Biochemist: The target is large ribosomal subunit protein uL13 from Pyrococcus furiosus.

Its sequence: MRIINAEGLILGRLASKVAKMLLEGEEVVIVNAEKAVITGNRDVIFKKYKQRTELRTLTNPRRGPFYPKRSDEIVRRTIRGMLPWKTDRGRKAFKRLKVYVGIPKEFQGKELETIIEAHVSRLSRPKYVTVGEVAKFLGGKF

The starting 64-residue minibinder: EESADELYDDAALIMTFMVDIYSDEKLEKAYEIFEKFFDADDDEEIKKLAKKIEKLDEELEKNQ

What is the site like?

Structural biologist: It is rich in positive charge. Binder helix 1 runs from target Arg13 and Thr39 past Lys48 and Tyr67 to Arg80, while helix 2 covers a hydrophobic patch around target Met82. All structures and binding effects here are computed, and would need confirming by experiment.

Biochemist: What do D20W and A40D do to affinity?

Structural biologist: They lower predicted affinity sharply. Tryptophan cannot make binder Asp20's salt bridges to target Arg77 and Arg80, whereas Ala40 only grazes target Arg13. The lost charge is a plausible cause, but the variant cannot be placed reliably.

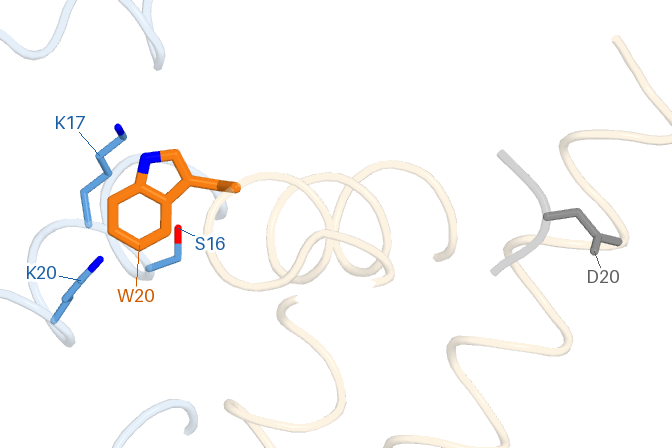
D20W with the old binder laid onto the new pose, the old side chain gray, the new orange, and target Ser16, Lys17 and Lys20 blue. Only one of the repeated predictions is pictured each time, with dashes for its possible hydrogen bonds; the text counts only contacts that most of the models share.

Biochemist: If I drop D5Q, E6Y and E61Q, am I missing a better binder?

Structural biologist: No, predicted binding declines, and the pose is uncertain. In the current lead, Asp5 pairs with target Arg13, Glu6 rests on target Thr39 and Gly40, and Glu61 has no stable partner. Removing acids may weaken attraction to this basic surface.

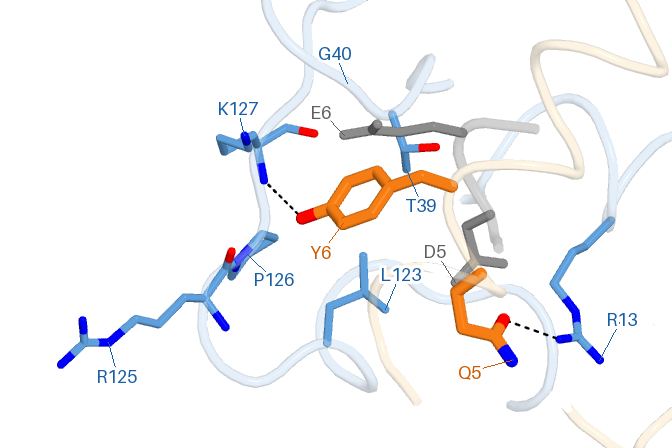
E6Y and D5Q, with target Arg13, Thr39, Gly40 and Leu123.

Biochemist: Is binding worse or better with D10W, V19I and I21T?

Structural biologist: Neither, by prediction. Binder Trp10 trades a salt bridge with target Lys48 for packing against Lys48 and Arg52. Binder Ile19 stays on target Gly81 and Trp85, and Thr21 gains a backbone hydrogen bond to target Arg63. Gains and losses may cancel.

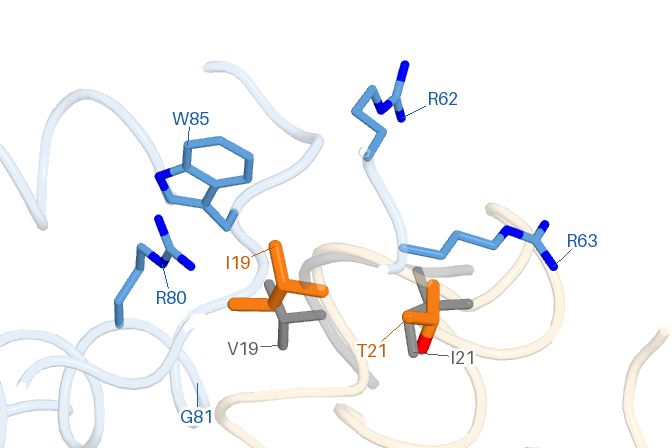
V19I and I21T, with target Arg63, Arg80, Gly81 and Trp85.

Biochemist: How do D5Y, F17M and Q64W affect affinity?

Structural biologist: They lower it in the model. The changes remove binder Asp5's charge beside target Arg13 and Phe17's ring against target Arg52 and Tyr67; binder Gln64 has no lasting contact to lose. Without a trustworthy pose, any new contacts are unknown.

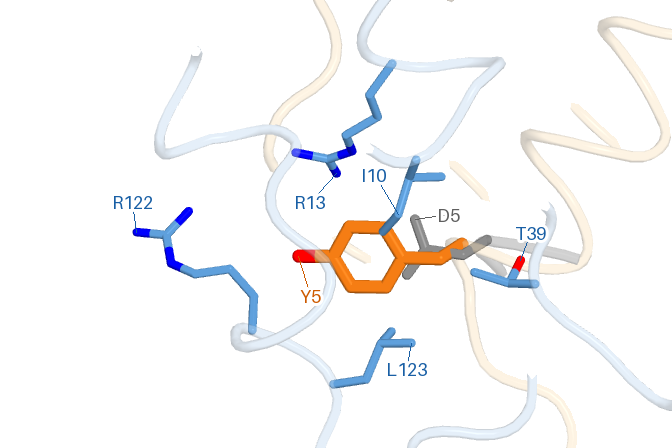
D5Y, with target Ile10, Arg13, Thr39 and Leu123.

Biochemist: Would skipping D5A, E6T and D9H cost me a better binder?

Structural biologist: No, computed binding falls steeply, with no dependable pose. Three binder acids around target Thr39 disappear, including Asp9, which hydrogen-bonds to the backbone of target Gly12 and Thr39. Histidine may fit there poorly, though its effect isn't isolated.

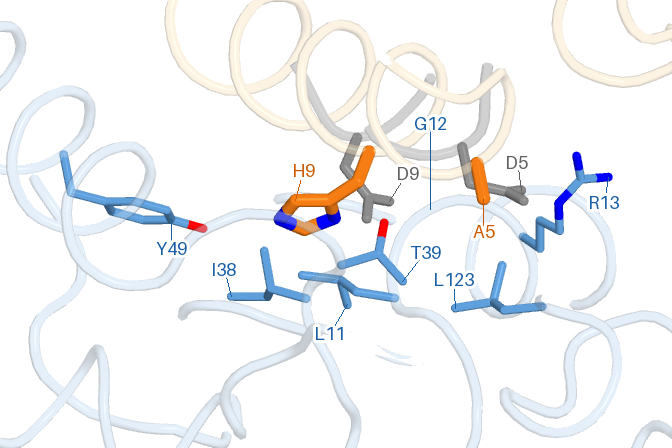
D9H and D5A, with target Gly12, Arg13, Ile38 and Thr39.

Biochemist: Better or worse with L13W and L27W?

Structural biologist: Predicted binding is about the same. Binder Trp13 touches target Tyr49, Arg52 and Tyr67, as leucine does, so that spot appears to accept bulk. Binder Trp27 settles against target Pro84 and Lys86, but some contacts near the binder's N-terminus go.

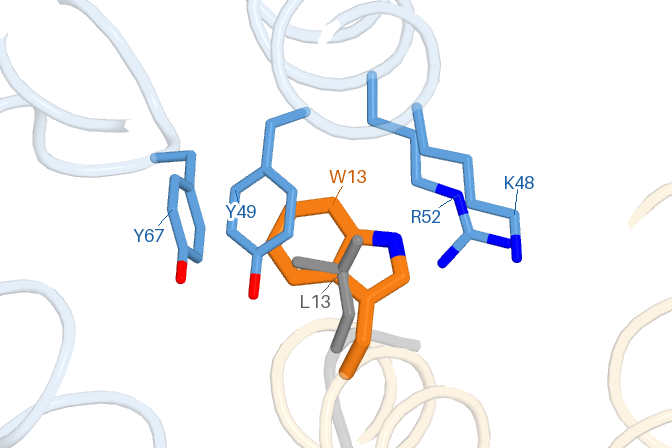
L13W, with target Lys48, Tyr49, Arg52 and Tyr67.

Biochemist: What happens to affinity with A12L, L13F and K26E?

Structural biologist: It is predicted to drop. Binder Leu12 presses on target Gly12 and Met82, which alanine only brushes; binder Phe13 adds target Lys48, and position 26 stays uninvolved. Binder Asp5 loses its hold on target Thr39, so perhaps the combined bulk shifts the helix.

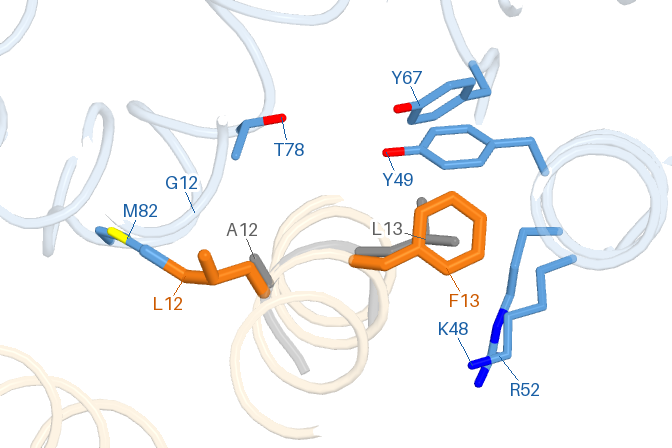
L13F and A12L, with target Gly12, Tyr49, Tyr67 and Met82.

Biochemist: Suppose I leave out D20Y, F38E and E61Q. Do I miss an improvement?

Structural biologist: No, modelled binding weakens. Binder Tyr20 hydrogen-bonds to target Arg80 but gives up aspartate's salt bridges. Binder Glu38 loses phenylalanine's packing against target Ser16 and Lys20, and Gln61 merely skims target Arg52. Either loss could be responsible.

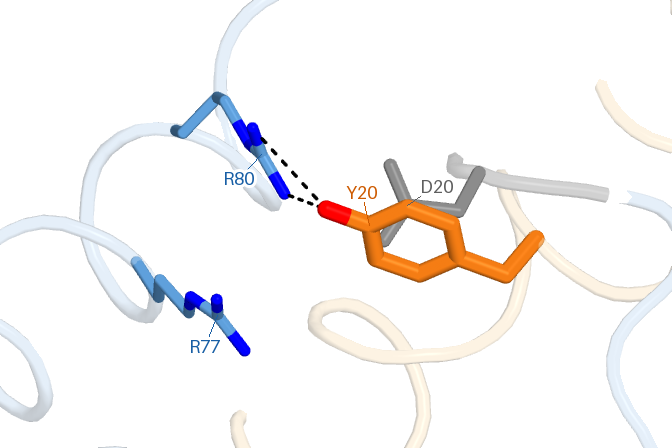
D20Y, with target Arg77 and Arg80.

Biochemist: Is binding worse or better with I14E, M15F and F38Y?

Structural biologist: Neither, as computed. Binder Glu14 gains a salt bridge to target Arg52, and Phe15 reaches target Met82. Binder Tyr38 spreads onto target Ala19 and Leu23 and hydrogen-bonds to the Met82 backbone. These added contacts don't explain the flat result.

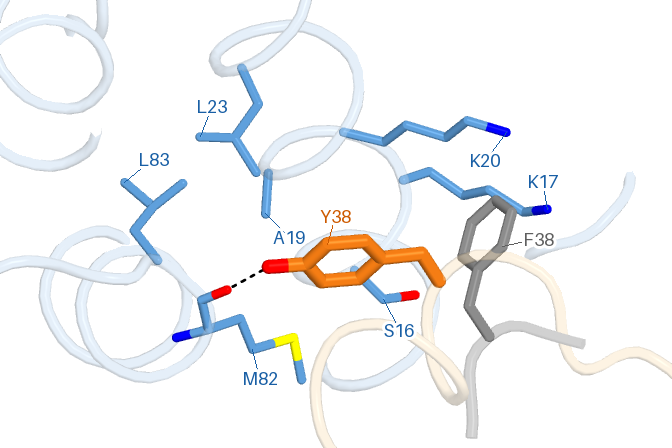
F38Y, with target Ser16, Ala19, Lys20, Leu23 and Met82.

Biochemist: What do L13W, M15L and F17Y do to affinity?

Structural biologist: They reduce predicted affinity and leave the pose unresolved. The current lead's Leu13 and Phe17 share target Arg52 and Tyr67, while its Met15 lies on target Gly81. Binder Trp13 is tolerated in an earlier variant, so I suspect the other changes or the combination.

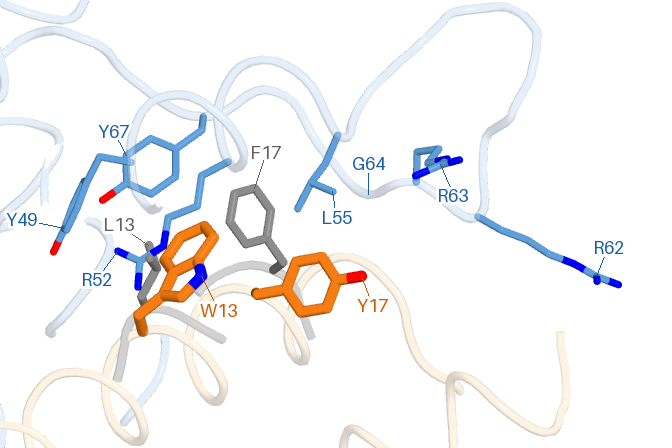
F17Y and L13W, with target Tyr49, Arg52 and Tyr67.

Biochemist: Would dropping V19M, I21D and D24Y mean missing a better binder?

Structural biologist: No, expected binding is similar. Binder Asp21 gains salt bridges to target Arg52, Arg56 and Arg63, but binder Met19 loses target Trp85 and Lys86, perhaps offsetting them. Binder Tyr24 leans on target Lys86, as aspartate does.

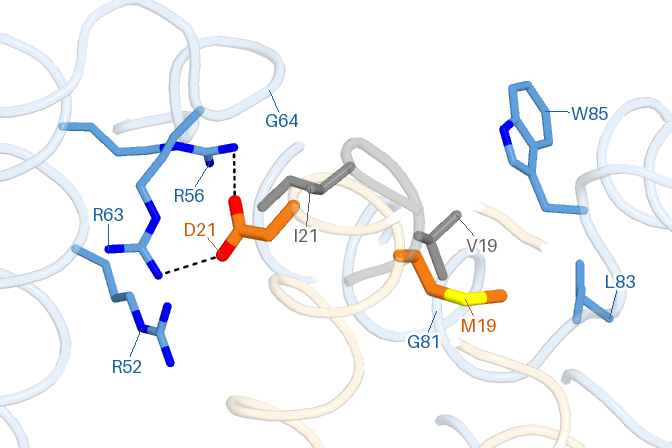
V19M and I21D, with target Arg52, Arg56, Arg63 and Gly81.

Biochemist: Worse or better with D5M and Y22E?

Structural biologist: Essentially unchanged, by prediction. Binder Met5 loses the salt bridge but lies along target Ile10, Arg13 and Leu123, so packing may substitute for charge. Binder Glu22 loses a backbone hydrogen bond to target Lys86. The starting design remains the current lead.

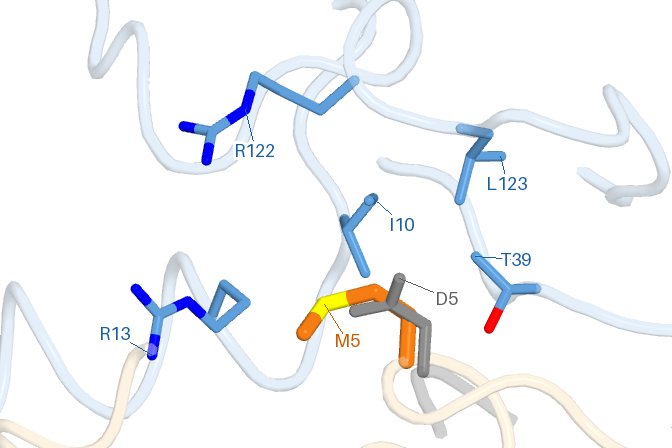
D5M, with target Ile10, Arg13, Thr39 and Leu123.

Biochemist: How does affinity respond to M15A and F34L?

Structural biologist: Predicted affinity rises greatly, making this the current lead. Binder Ala15 still touches target Gly81, and Leu34 still touches target Met82, so the contacts don't explain it. Smaller side chains might let both helices seat better, but neither change is tested alone.

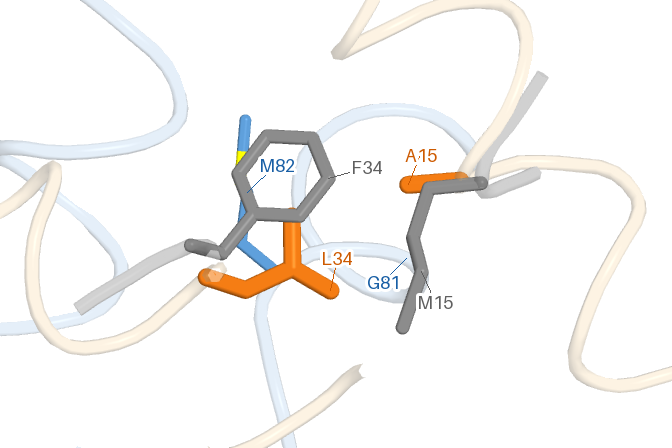
F34L and M15A, with target Gly81 and Met82.

Biochemist: If I set aside E2Q, Y31W and Q64W, do I lose a better binder?

Structural biologist: No, computed binding declines. Binder Trp31 adds target Leu23 and Met82, and Trp64 reaches target Arg52 and Leu55. However, binder Gln2 loses the salt bridge to target Lys48, and binder Asp10 and Leu13 stop packing against that lysine, possibly outweighing the gains.

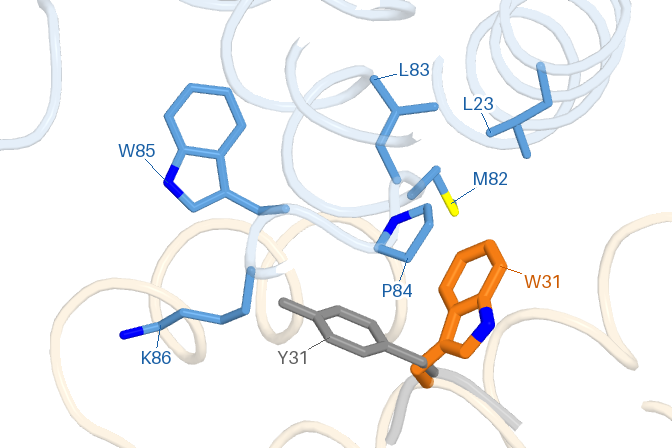
Y31W, with target Leu23, Met82, Leu83 and Pro84.

Biochemist: Is binding worse or better with Y8L, L13F and F38Y?

Structural biologist: Better in the prediction, so all three carry forward. Binder Leu8 keeps target Gly12 and Arg13 while losing a hydrogen bond to Ser16. Binder Phe13 adds an aromatic neighbour, target Tyr67, and binder Tyr38 hydrogen-bonds to target Met82's backbone, presumably through its hydroxyl. L13F and F38Y appear earlier without gains, so Y8L or the context may matter.

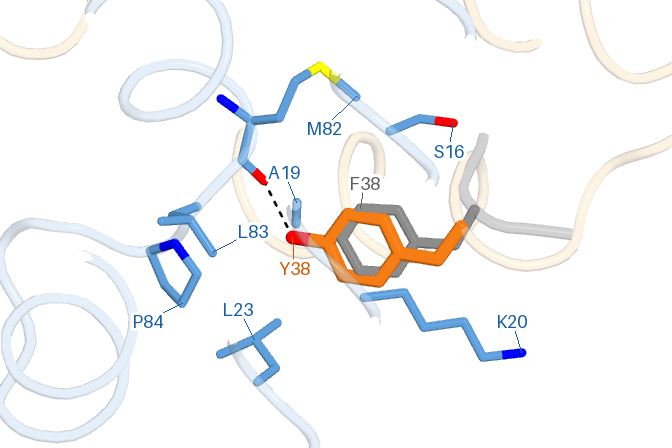
F38Y, with target Ala19, Lys20, Leu23 and Met82.

Biochemist: What do S3T, D24Y and Y38F do to affinity?

Structural biologist: They probably lower it, though the prediction is uncertain. Binder position 3 stays off the target, and Tyr24 gains a hydrogen bond to target Lys86's backbone. Binder Phe38 keeps its packing but cannot hydrogen-bond to target Met82, which may be the cost.

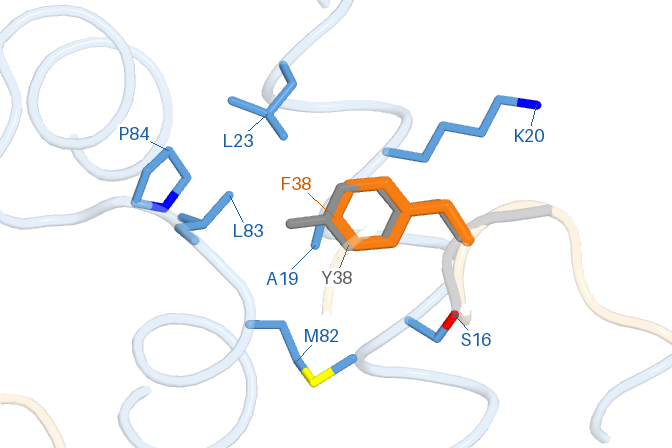
Y38F, with target Ser16, Ala19, Leu23 and Met82.

Biochemist: Would omitting D9N, F37L and Y38R mean missing a better binder?

Structural biologist: Yes, keep it; predicted binding improves, and it becomes the current lead. Binder Asn9 keeps the hydrogen bond to target Gly12 and exchanges Thr39 for Tyr49. Binder Leu37 stays on target Met82. Binder Arg38 lies against target Ala19 and Leu23 and preserves the Met82 backbone bond, despite target Arg89's like charge nearby. Its long stem and donor tip may stand in for tyrosine, though the credit can't be divided.

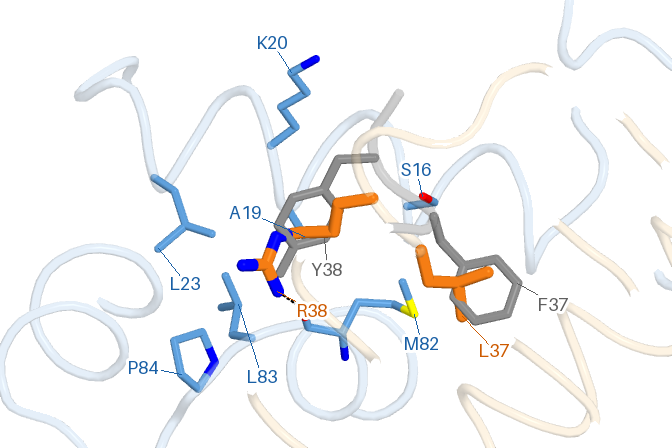
Y38R and F37L, with target Ala19, Leu23 and Met82.

Biochemist: Better or worse with D20L, R38H and D39I?

Structural biologist: Far worse, as modelled. Binder Leu20 and Ile39 offer only packing, where the aspartates form salt bridges with target Arg80 and Lys20 respectively. Binder His38 keeps the bond to target Met82 but loses Leu23. The missing charge pairs seem the likeliest cause.

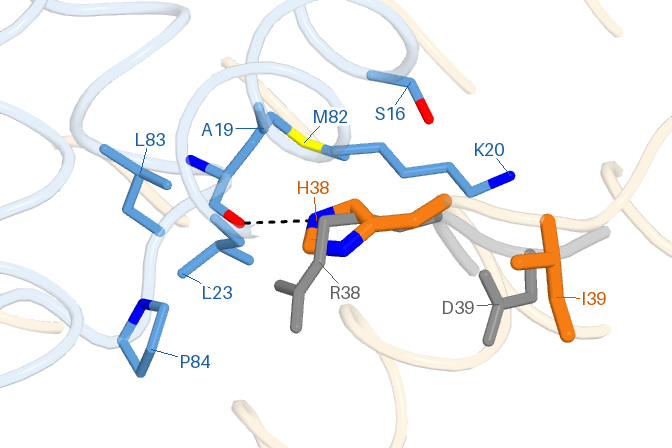
R38H and D39I, with target Ala19, Lys20, Leu23 and Met82.

Biochemist: What do D5I and E6H do to affinity?

Structural biologist: They cut predicted affinity heavily. Binder Ile5 keeps target Ile10 but loses the Arg13 salt bridge, while binder His6 shifts from target Gly40 to hydrogen-bond with Thr39. Since methionine is tolerated at binder position 5, losing both acids together may be the problem.

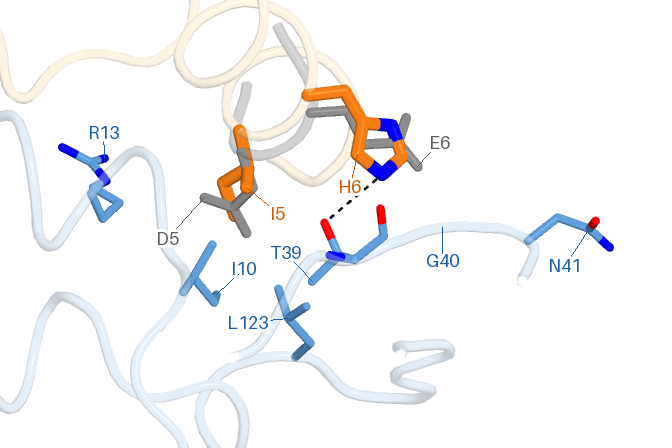
D5I and E6H, with target Ile10, Arg13, Thr39 and Gly40.

Biochemist: Which design is best overall?

Structural biologist: The one carrying Y8L, D9N, L13F, M15A, F34L, F37L and F38R relative to the start. It is predicted to bind far better, with a confidently modelled interface.

Its sequence: EESADELLNDAAFIATFMVDIYSDEKLEKAYEILEKLRDADDDEEIKKLAKKIEKLDEELEKNQ

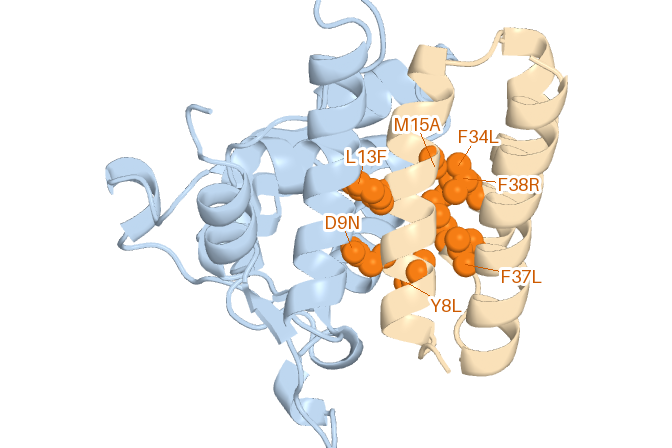
The final complex, with the target pale blue, the binder pale orange and side chains that differ from the start as orange spheres.

Biochemist: So what does this target want from a binder?

Structural biologist: The predictions favor a compact hydrophobic centre: binder Ala15 against target Gly81, and leucines at binder positions 8, 34 and 37 around target Met82. Beside it, binder Phe13 and Phe17 meet target Tyr67. Binder position 9 suits a small hydrogen-bonding side chain, and position 38 a long one that packs while donating a hydrogen bond to target Met82's backbone.

Around that centre, they favor acids: binder Asp5, Asp10, Asp20 and Asp39 pair with target Arg13, Lys48, Arg80 and Lys20 respectively. Because the changes come in groups, these individual preferences are inferences. Avoid putting bulky uncharged residues in place of binder Asp20, removing the acids at positions 5 and 6 together, or adding large rings merely to make more contacts.